Designing a Small Helical Binder for the Peptidase HycI

The binder covers a surface of the bacterial hydrogenase maturation peptidase HycI that is built from several loops and the start of a helix. It offers exposed hydrophobic side chains, open backbone groups and scattered acidic residues.

Target sequence: MAYISKKEYCVGKTTLHKFVDCLSSNAVFIGVGNELSGDDGFGPRLIERVKPALSERAIDGGLAPENWTGPIIKLAPDTLIIADAVAFGGKAGEIRLLKPEDLESGFPSTHGPGLSSFIEYMRQSLPKIEIIILAVQPKRTGFGEPMSEAVERAIEEIIEAVRK

Starting binder, 84 residues: SIIDRYIEQFERSNAGATHATPEQPRRIAANAAEFAAYLKRKGLPVPEFNREHREAQRFFLRRVVGSESLLREFDRRMDAVLAA

This is the structural model for those sequences.
């Protein structure tokens, strides 16, 4: 079990393959979070890294994803992928694809207050849109804290998957 | 500085806005309150943050808000948060 105990990350080839498939099929990729609060910077950091390859379809929603609903609607995506740090009970740096319903019933989030309102608005505006959350399990999210090595490695794994 | 980094993040988060939403006043105020609390814990200048944040917020809102009541709600919420 070398990949879990020493590197504090979880690599799911099926998870990343599913993410890349979604990303290549008329998708918009938005990052959400506070880059000054440790692992809560996952979304913004990931967007910064993929922006050269994805251009206008990679959006740094940062502290206020609701400000980007107009640009997203104009692109008319079939899939909206939200990158967010979510405490879903995995190991630090574990990557998981979640549905919005998983946040409402299973994982009351300290990392996405008001994210449900953003999702609801997008569903009302684009009724056929599929919304998927690319979630990473955070280790720490305090203001002024650096991003954990586990989440930094998760970002690198995602970037490597996107480059293909 | 960390205040500059927060203001830059705020500006990036709002750069793409094309319309105002009811969620904006609450979210902006909550984020500012959390950062102000951090500044207080570190002994850093909350009044400097208040001035810079208000200026950045006003610049953003004038471009996207067509409702005076929403603008007043933003101002009211931010005043309450940063005065604390």
């Amino acid at each position: 079990m070398a990949y879990i105990s020493k590197k504090e990350y979880c690599v799911g080839k099926t998870t990343l393959h599913k993410f890349v498939d979604c990303l290549s099929s008329n998708a918009v990729f938005i990052g959400v979070g506070n880059e000054l609060s440790g692992d809560d910077g996952f979304g913004p950091r990931l967007i910064e890294r993929v922006k050269p390859a994805l251009s206008e379809r990679a959006i740094d929603g940062g502290l206020a994803p609701e400000n980007w609903t107009g640009p997203i609607i104009k692109l008319a995506p079939d899939t909206l992928i939200i990158a967010d740090a979510v405490a879903f009970g995995g190991k630090a740096g574990e990557i998981r694809l979640l549905k919005p319903e998983d946040l409402e019933s299973g994982f009351p989030s300290t990392h996405g207050p008001g994210l449900s309102s953003f999702i609801e608005y997008m569903r009302q505006s684009l009724p056929k849109i599929e919304i998927i959350i690319l979630a990473v399990q955070p280790k720490r999210t305090g203001f002024g804290e650096p991003m954990s090595e586990a989440v930094e490695r998760a970002i690198e794994e995602i970037i490597e998957a996107v480059r293909k | 500085s960390i205040i500059d980094r927060y203001i830059e993040q705020f500006e990036r988060s709002n750069a793409g806005a094309t319309h105002a939403t009811p969620e904006q006043p609450r979210r902006i105020a909550a984020n500012a309150a959390e950062f102000a609390a951090y500044l207080k814990r570190k002994g850093l200048p909350v009044p400097e943050f208040n001035r810079e944040h208000r200026e950045a917020q006003r610049f953003f809102l004038r471009r996207v808000v067509g409702s005076e009541s929403l603008l007043r709600e933003f101002d009211r919420r931010m005043d309450a948060v940063l005065a604390a």

The binder's first helix lies along target residues N34, E35, L36, D60 and L63, and the loop that follows meets N67 and W68. Its second helix reaches the target's E66, L63 and F143. All structures and binding changes here come from computation, not measurement. Each design is compared with the parent sequence, the best one so far, and every change is made in the binder.

The first design makes the change E11L in helix 1, where the glutamate has no steady target contact. The predicted verdict on binding is favorable, and E11L enters the parent sequence. The leucine makes no steady contact either, and binder Y6 loses its packing on target L63. The contacts do not explain the gain, although leucine may help by stabilizing the helix.

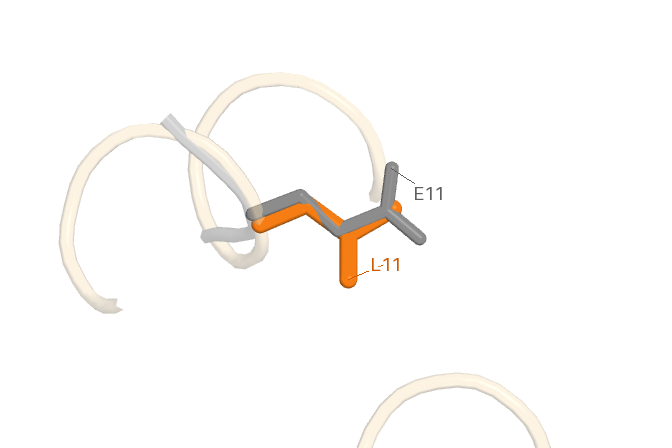
E11L, with no target residue near enough to draw; close-ups show the old side chain in gray, the new one in orange and target residues in blue. Throughout, dashed lines are the polar contacts of just the one model drawn; the text follows the consensus of the predictions, so the two can differ.

Next comes N31H in helix 2, where the asparagine only grazes target L63. In this variant, predicted recognition of the target is far poorer than in the parent sequence. The complex cannot be modelled with confidence, so the histidine's contacts are unknown. Its larger ring may be hard to accommodate in this particular sequence.

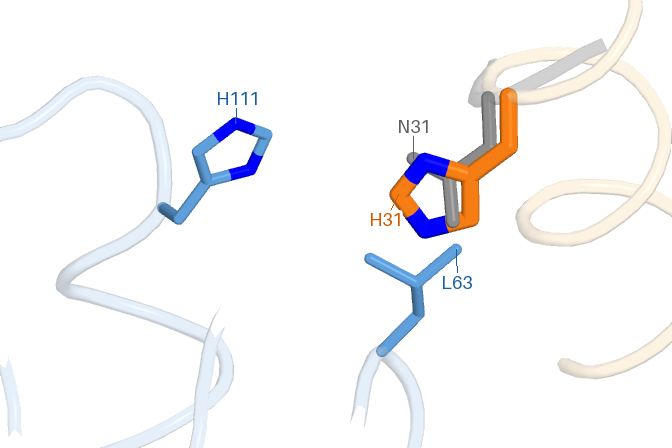
N31H with target residues L63 and H111.

The following design pairs N31H with N14S, replacing a helix 1 asparagine that hydrogen-bonds to target N67. The result is likely a much poorer binder than the parent sequence. H31 packs on L63, but S14 only brushes N67, and binder R27 stops packing on target E66. Those losses may outweigh the new contact, though the cost cannot be assigned to either change.

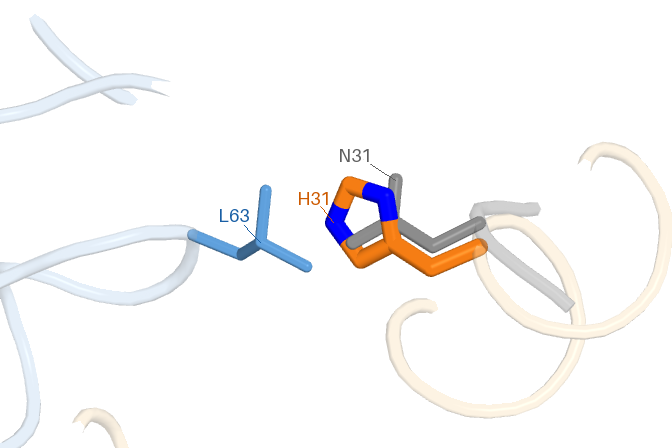
N31H with target residue L63.

K42L in helix 2 and M78I in helix 4 replace residues with no steady hold on the target. This binder should bind less avidly than the parent sequence, according to the prediction. Neither new side chain engages the target. Binder I2 gains packing on target L36, while binder S13 loses a backbone hydrogen bond to target N67, which suggests that changes outside the interface can shift how the binder sits.

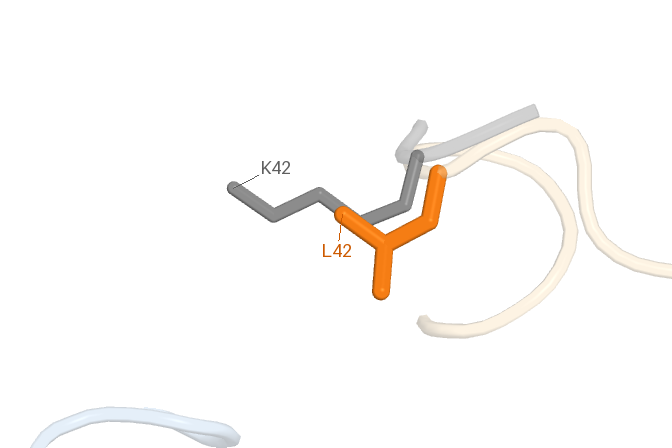
K42L, with no target residue close enough to show.

Another design combines S13V and E34I. Binder S13 hydrogen-bonds to the backbone of target L63 and uses its own backbone to bond with N67 and W68, while binder E34 packs on target F143. For this pair, the computed verdict is strongly unfavorable. No reliable binding arrangement emerges. Valine lacks the serine hydroxyl and could crowd the close approach to the target loop, but E34I may also contribute.

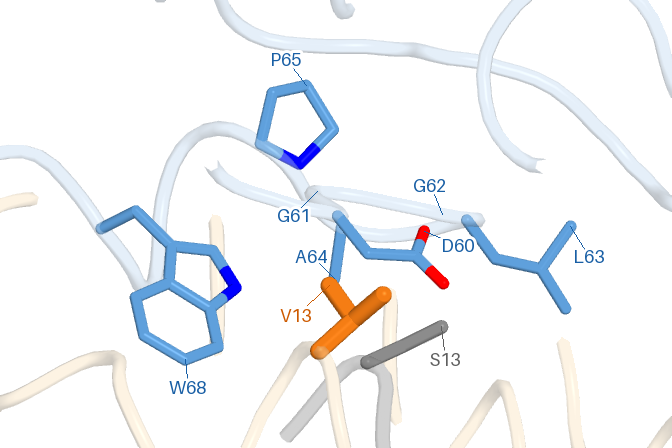
S13V laid onto the parent complex, with target residues D60 through P65 and W68.

A15I replaces an alanine near the end of helix 1 that packs on target W68. Modelled recognition of the target falls far below that of the parent sequence. Despite its greater hydrophobic area, isoleucine keeps no steady contact. A methyl group probably fits against the tryptophan at a distance that a branched side chain cannot match.

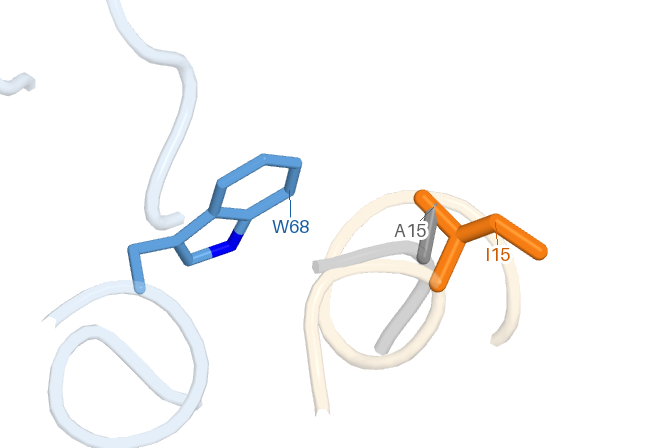
A15I with target residue W68.

S13A and G16H come together, removing the serine hydroxyl and replacing a loop glycine that lightly touches target N67, W68 and P71. The prediction is a much poorer binder than the parent sequence, with no dependable model of the complex. Alanine is small, so crowding at position 13 is an unlikely cause. The missing hydroxyl could matter, as could the loss of a glycine that lets the loop turn tightly.

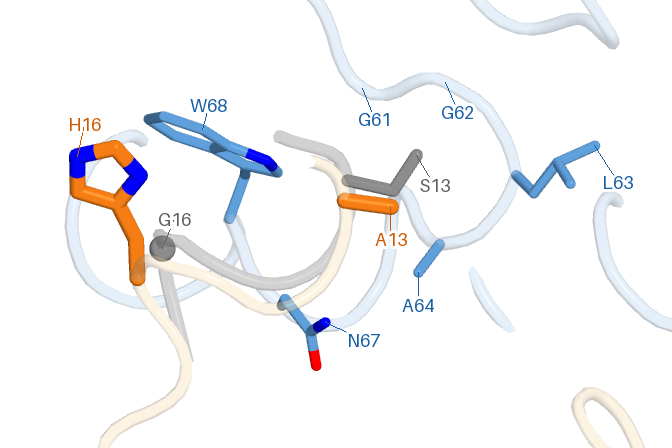
S13A and G16H with target residues G61 through A64, N67 and W68.

The next changes are Q9M and E34R. Binder Q9 hydrogen-bonds to target N34 and the backbone of E35, and packs on both as well as L63; binder E34 rests on F143. The variant is expected to bind less avidly than the parent sequence. M9 keeps the packing and adds target L36, but loses the hydrogen bonds. R34 still packs on F143, and binder S13 loses its backbone bond to N67. Extra packing may not repay the lost polar contacts, though the charge reversal at position 34 could share the cost.

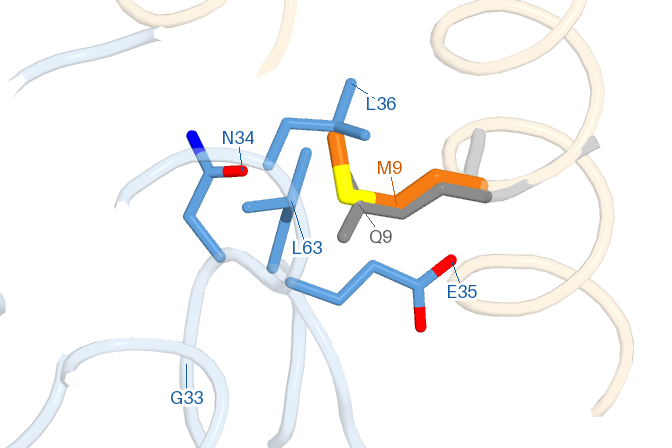
Q9M with target residues G33, N34, E35, L36 and L63.

N14S is now combined with V65G. Binder N14 hydrogen-bonds to target N67, whereas V65 lies in a binder loop with no steady target contact. Here the predicted effect on binding is favorable, and both changes join E11L in the parent sequence. S14 keeps the bond to N67, and G65 makes no steady contact. Binder F10 gains packing on target L63, and S13 on G62 and A64, while the S13 backbone bond to N67 and the packing of binder Y38 on target G144 disappear. Helix 1 seems to settle differently against the target, but neither change can be credited alone.

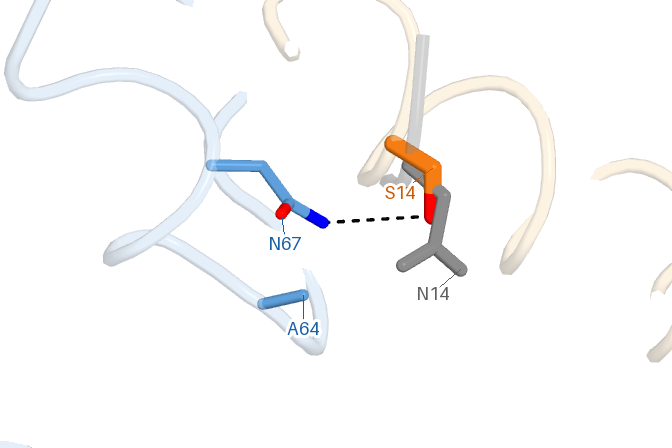
N14S with target residues A64 and N67.

E34M stands alone, replacing the helix 2 glutamate that packs on target F143. Recognition of the target is computed to be far poorer than in the parent sequence. Methionine still packs on F143. Binder S13 regains its backbone bond to N67 and Y38 returns to G144, but F10 leaves L63 and S13 leaves A64. This exchange does not readily explain so large a loss. Glutamate may contribute something beyond packing, perhaps through its charge.

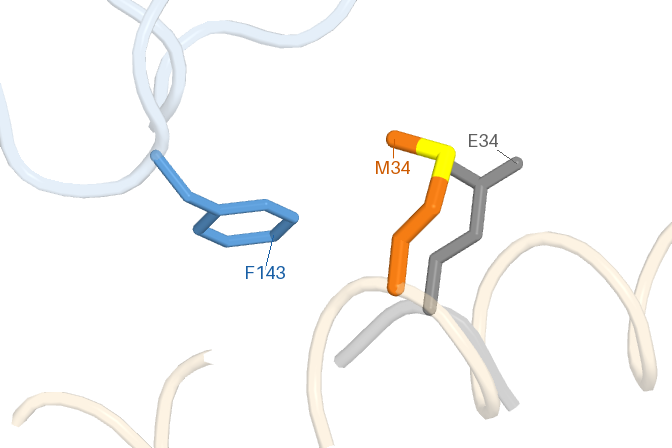
E34M with target residue F143.

A17F alters the loop after helix 1, where the alanine packs on target N67 and forms a backbone-to-backbone hydrogen bond with it. This is likely a far weaker binder than the parent sequence, and its position on the target is uncertain. Backbone pairing requires the chains to lie close together, which a phenyl ring plausibly prevents.

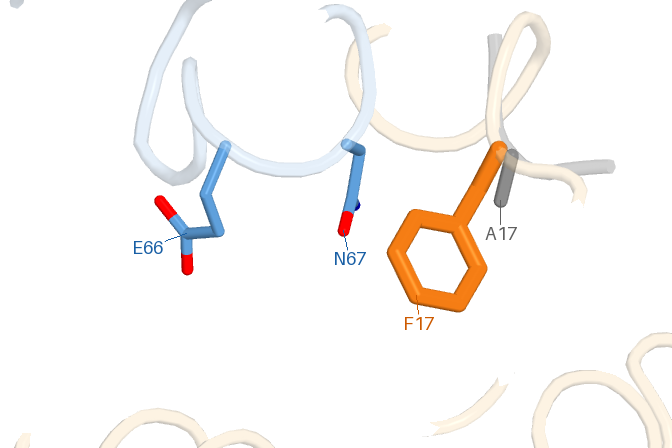
A17F with target residues E66 and N67.

Y6R is paired with E34Q. In this parent, binder Y6 packs on target L36 and L63, and E34 on F143. The prediction is that this binder should hold the target much less avidly than the parent sequence. No convincing complex forms in the model. Arginine is a poor substitute for an aromatic ring against leucines, while glutamine keeps the shape of glutamate but drops its charge. Either could be responsible.

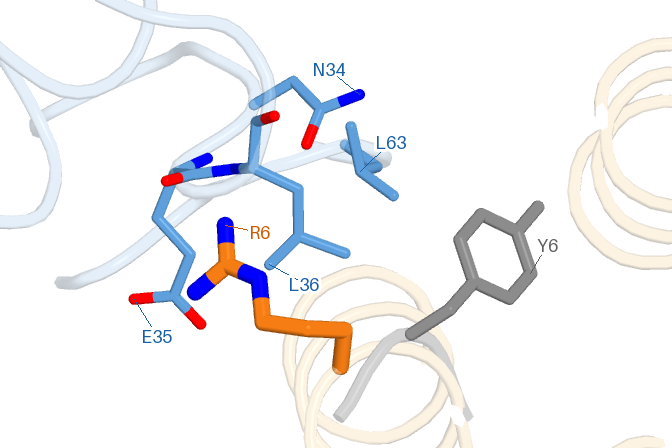
Y6R laid onto the parent complex, with target residues N34, E35, L36 and L63.

R12L replaces the helix 1 arginine that forms a salt bridge with target E35. The modelled verdict on this change is strongly unfavorable, and the binder can no longer be placed reliably. Leucine is shorter and uncharged, so it would leave an acidic patch, which also includes target D60, without its positive partner.

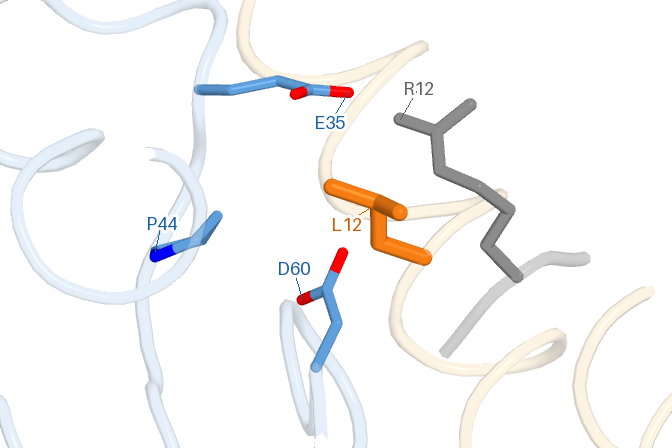
R12L laid onto the parent complex, with target residues E35, P44 and D60.

Q24P falls early in helix 2, at a glutamine that hydrogen-bonds to target N67. In this variant, expected recognition is far poorer than in the parent sequence, and the predicted complex is too uncertain to interpret. Proline has neither the side-chain amide nor a backbone NH, so it may both remove the bond and distort the helix.

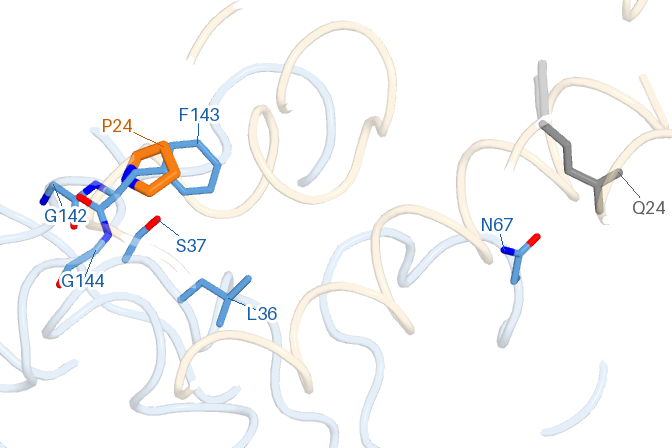
Q24P laid onto the parent complex, with target residues including L36, N67 and F143.

N31K and F35K put lysines on successive turns of helix 2, where N31 skims target L63 and F35 packs on target F143. The outcome is likely a much poorer binder than the parent sequence, with no trustworthy placement. Charged groups facing these hydrophobic residues would be costly to bury, and an aromatic contact is given up too, although the effects cannot be separated.

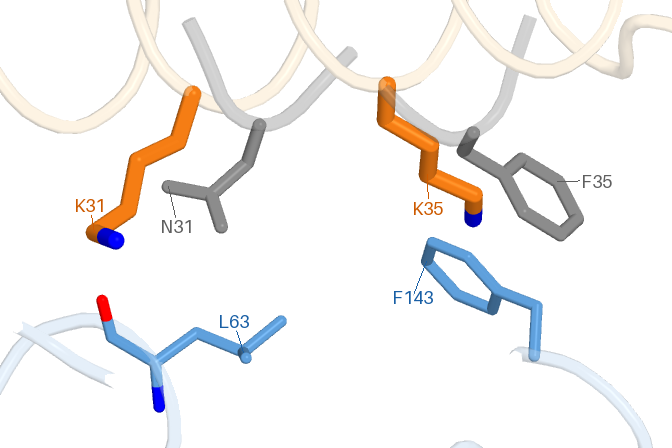
F35K and N31K laid onto the parent complex, with target residues L63 and F143.

N31H is then combined with Q57S. Binder N31 makes only glancing contact with target L63, and Q57 in helix 3 has no steady contact. This binder is predicted to bind more avidly than the parent sequence, and both changes are kept. H31 packs on L63 and hydrogen-bonds to its backbone, while S57 makes no steady contact. Binder I2 gains target L36, Y38 regains G144, and S13 recovers its backbone bond to N67. In exchange, F10 leaves L63, and S13 loses its bond to L63 and its packing on A64. Histidine can offer both a flat ring and a hydrogen bond, yet it fared badly in two earlier designs. Its fit probably depends on Q57S, V65G or both, since neither was present then.

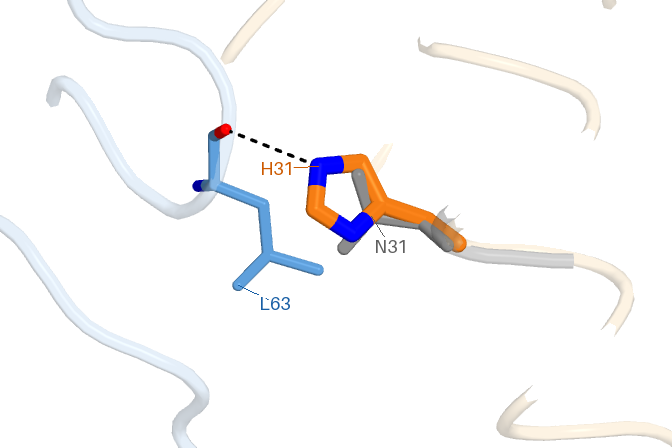
N31H with target residue L63.

This last design is the best overall. It carries E11L, N14S, N31H, Q57S and V65G, has a confidently modelled interface, and is predicted to bind far better than the starting binder.

Final sequence: SIIDRYIEQFLRSSAGATHATPEQPRRIAAHAAEFAAYLKRKGLPVPEFNREHREASRFFLRRVGGSESLLREFDRRMDAVLAA

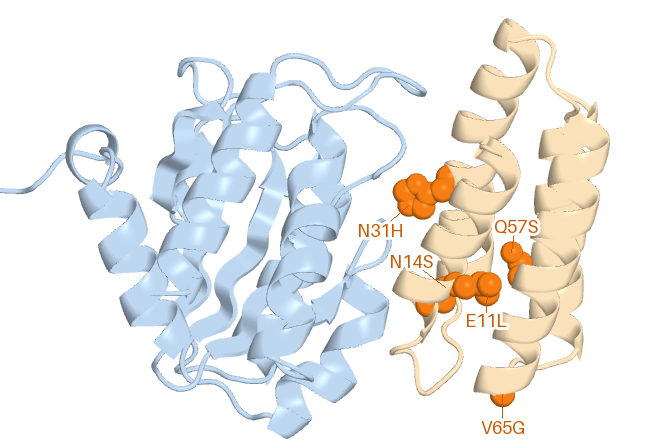
The final complex, with the target in pale blue, the binder in pale orange and the side chains that differ from the start as orange spheres.

The predictions favor a binder that covers this target's hydrophobic residues while satisfying the polar groups between them. On helix 1, I2, R5 and Y6 cover target L36, the amide of Q9 bonds to N34 and E35, and the positive charge of R12 pairs with E35 and D60. Small residues suit the close approach to target N67 and W68: serine at binder position 13, alanine at 15 and 17, and probably glycine at 16. On helix 2, R27 pairs with target E66, the aromatic F35 and Y38 cover F143, and histidine at 31 suits L63, though only in some sequence backgrounds.

The same predictions argue against bulk at binder positions 15 and 17, a hydrophobic replacement for R12, proline at 24 and, less certainly, positive charge at 6, 31 or 35. Glutamate is best kept at binder position 34, since every design replacing it fares worse, even though it makes no steady contact in the final model. Positions outside the interface also deserve attention, because every predicted improvement includes a change at one of them.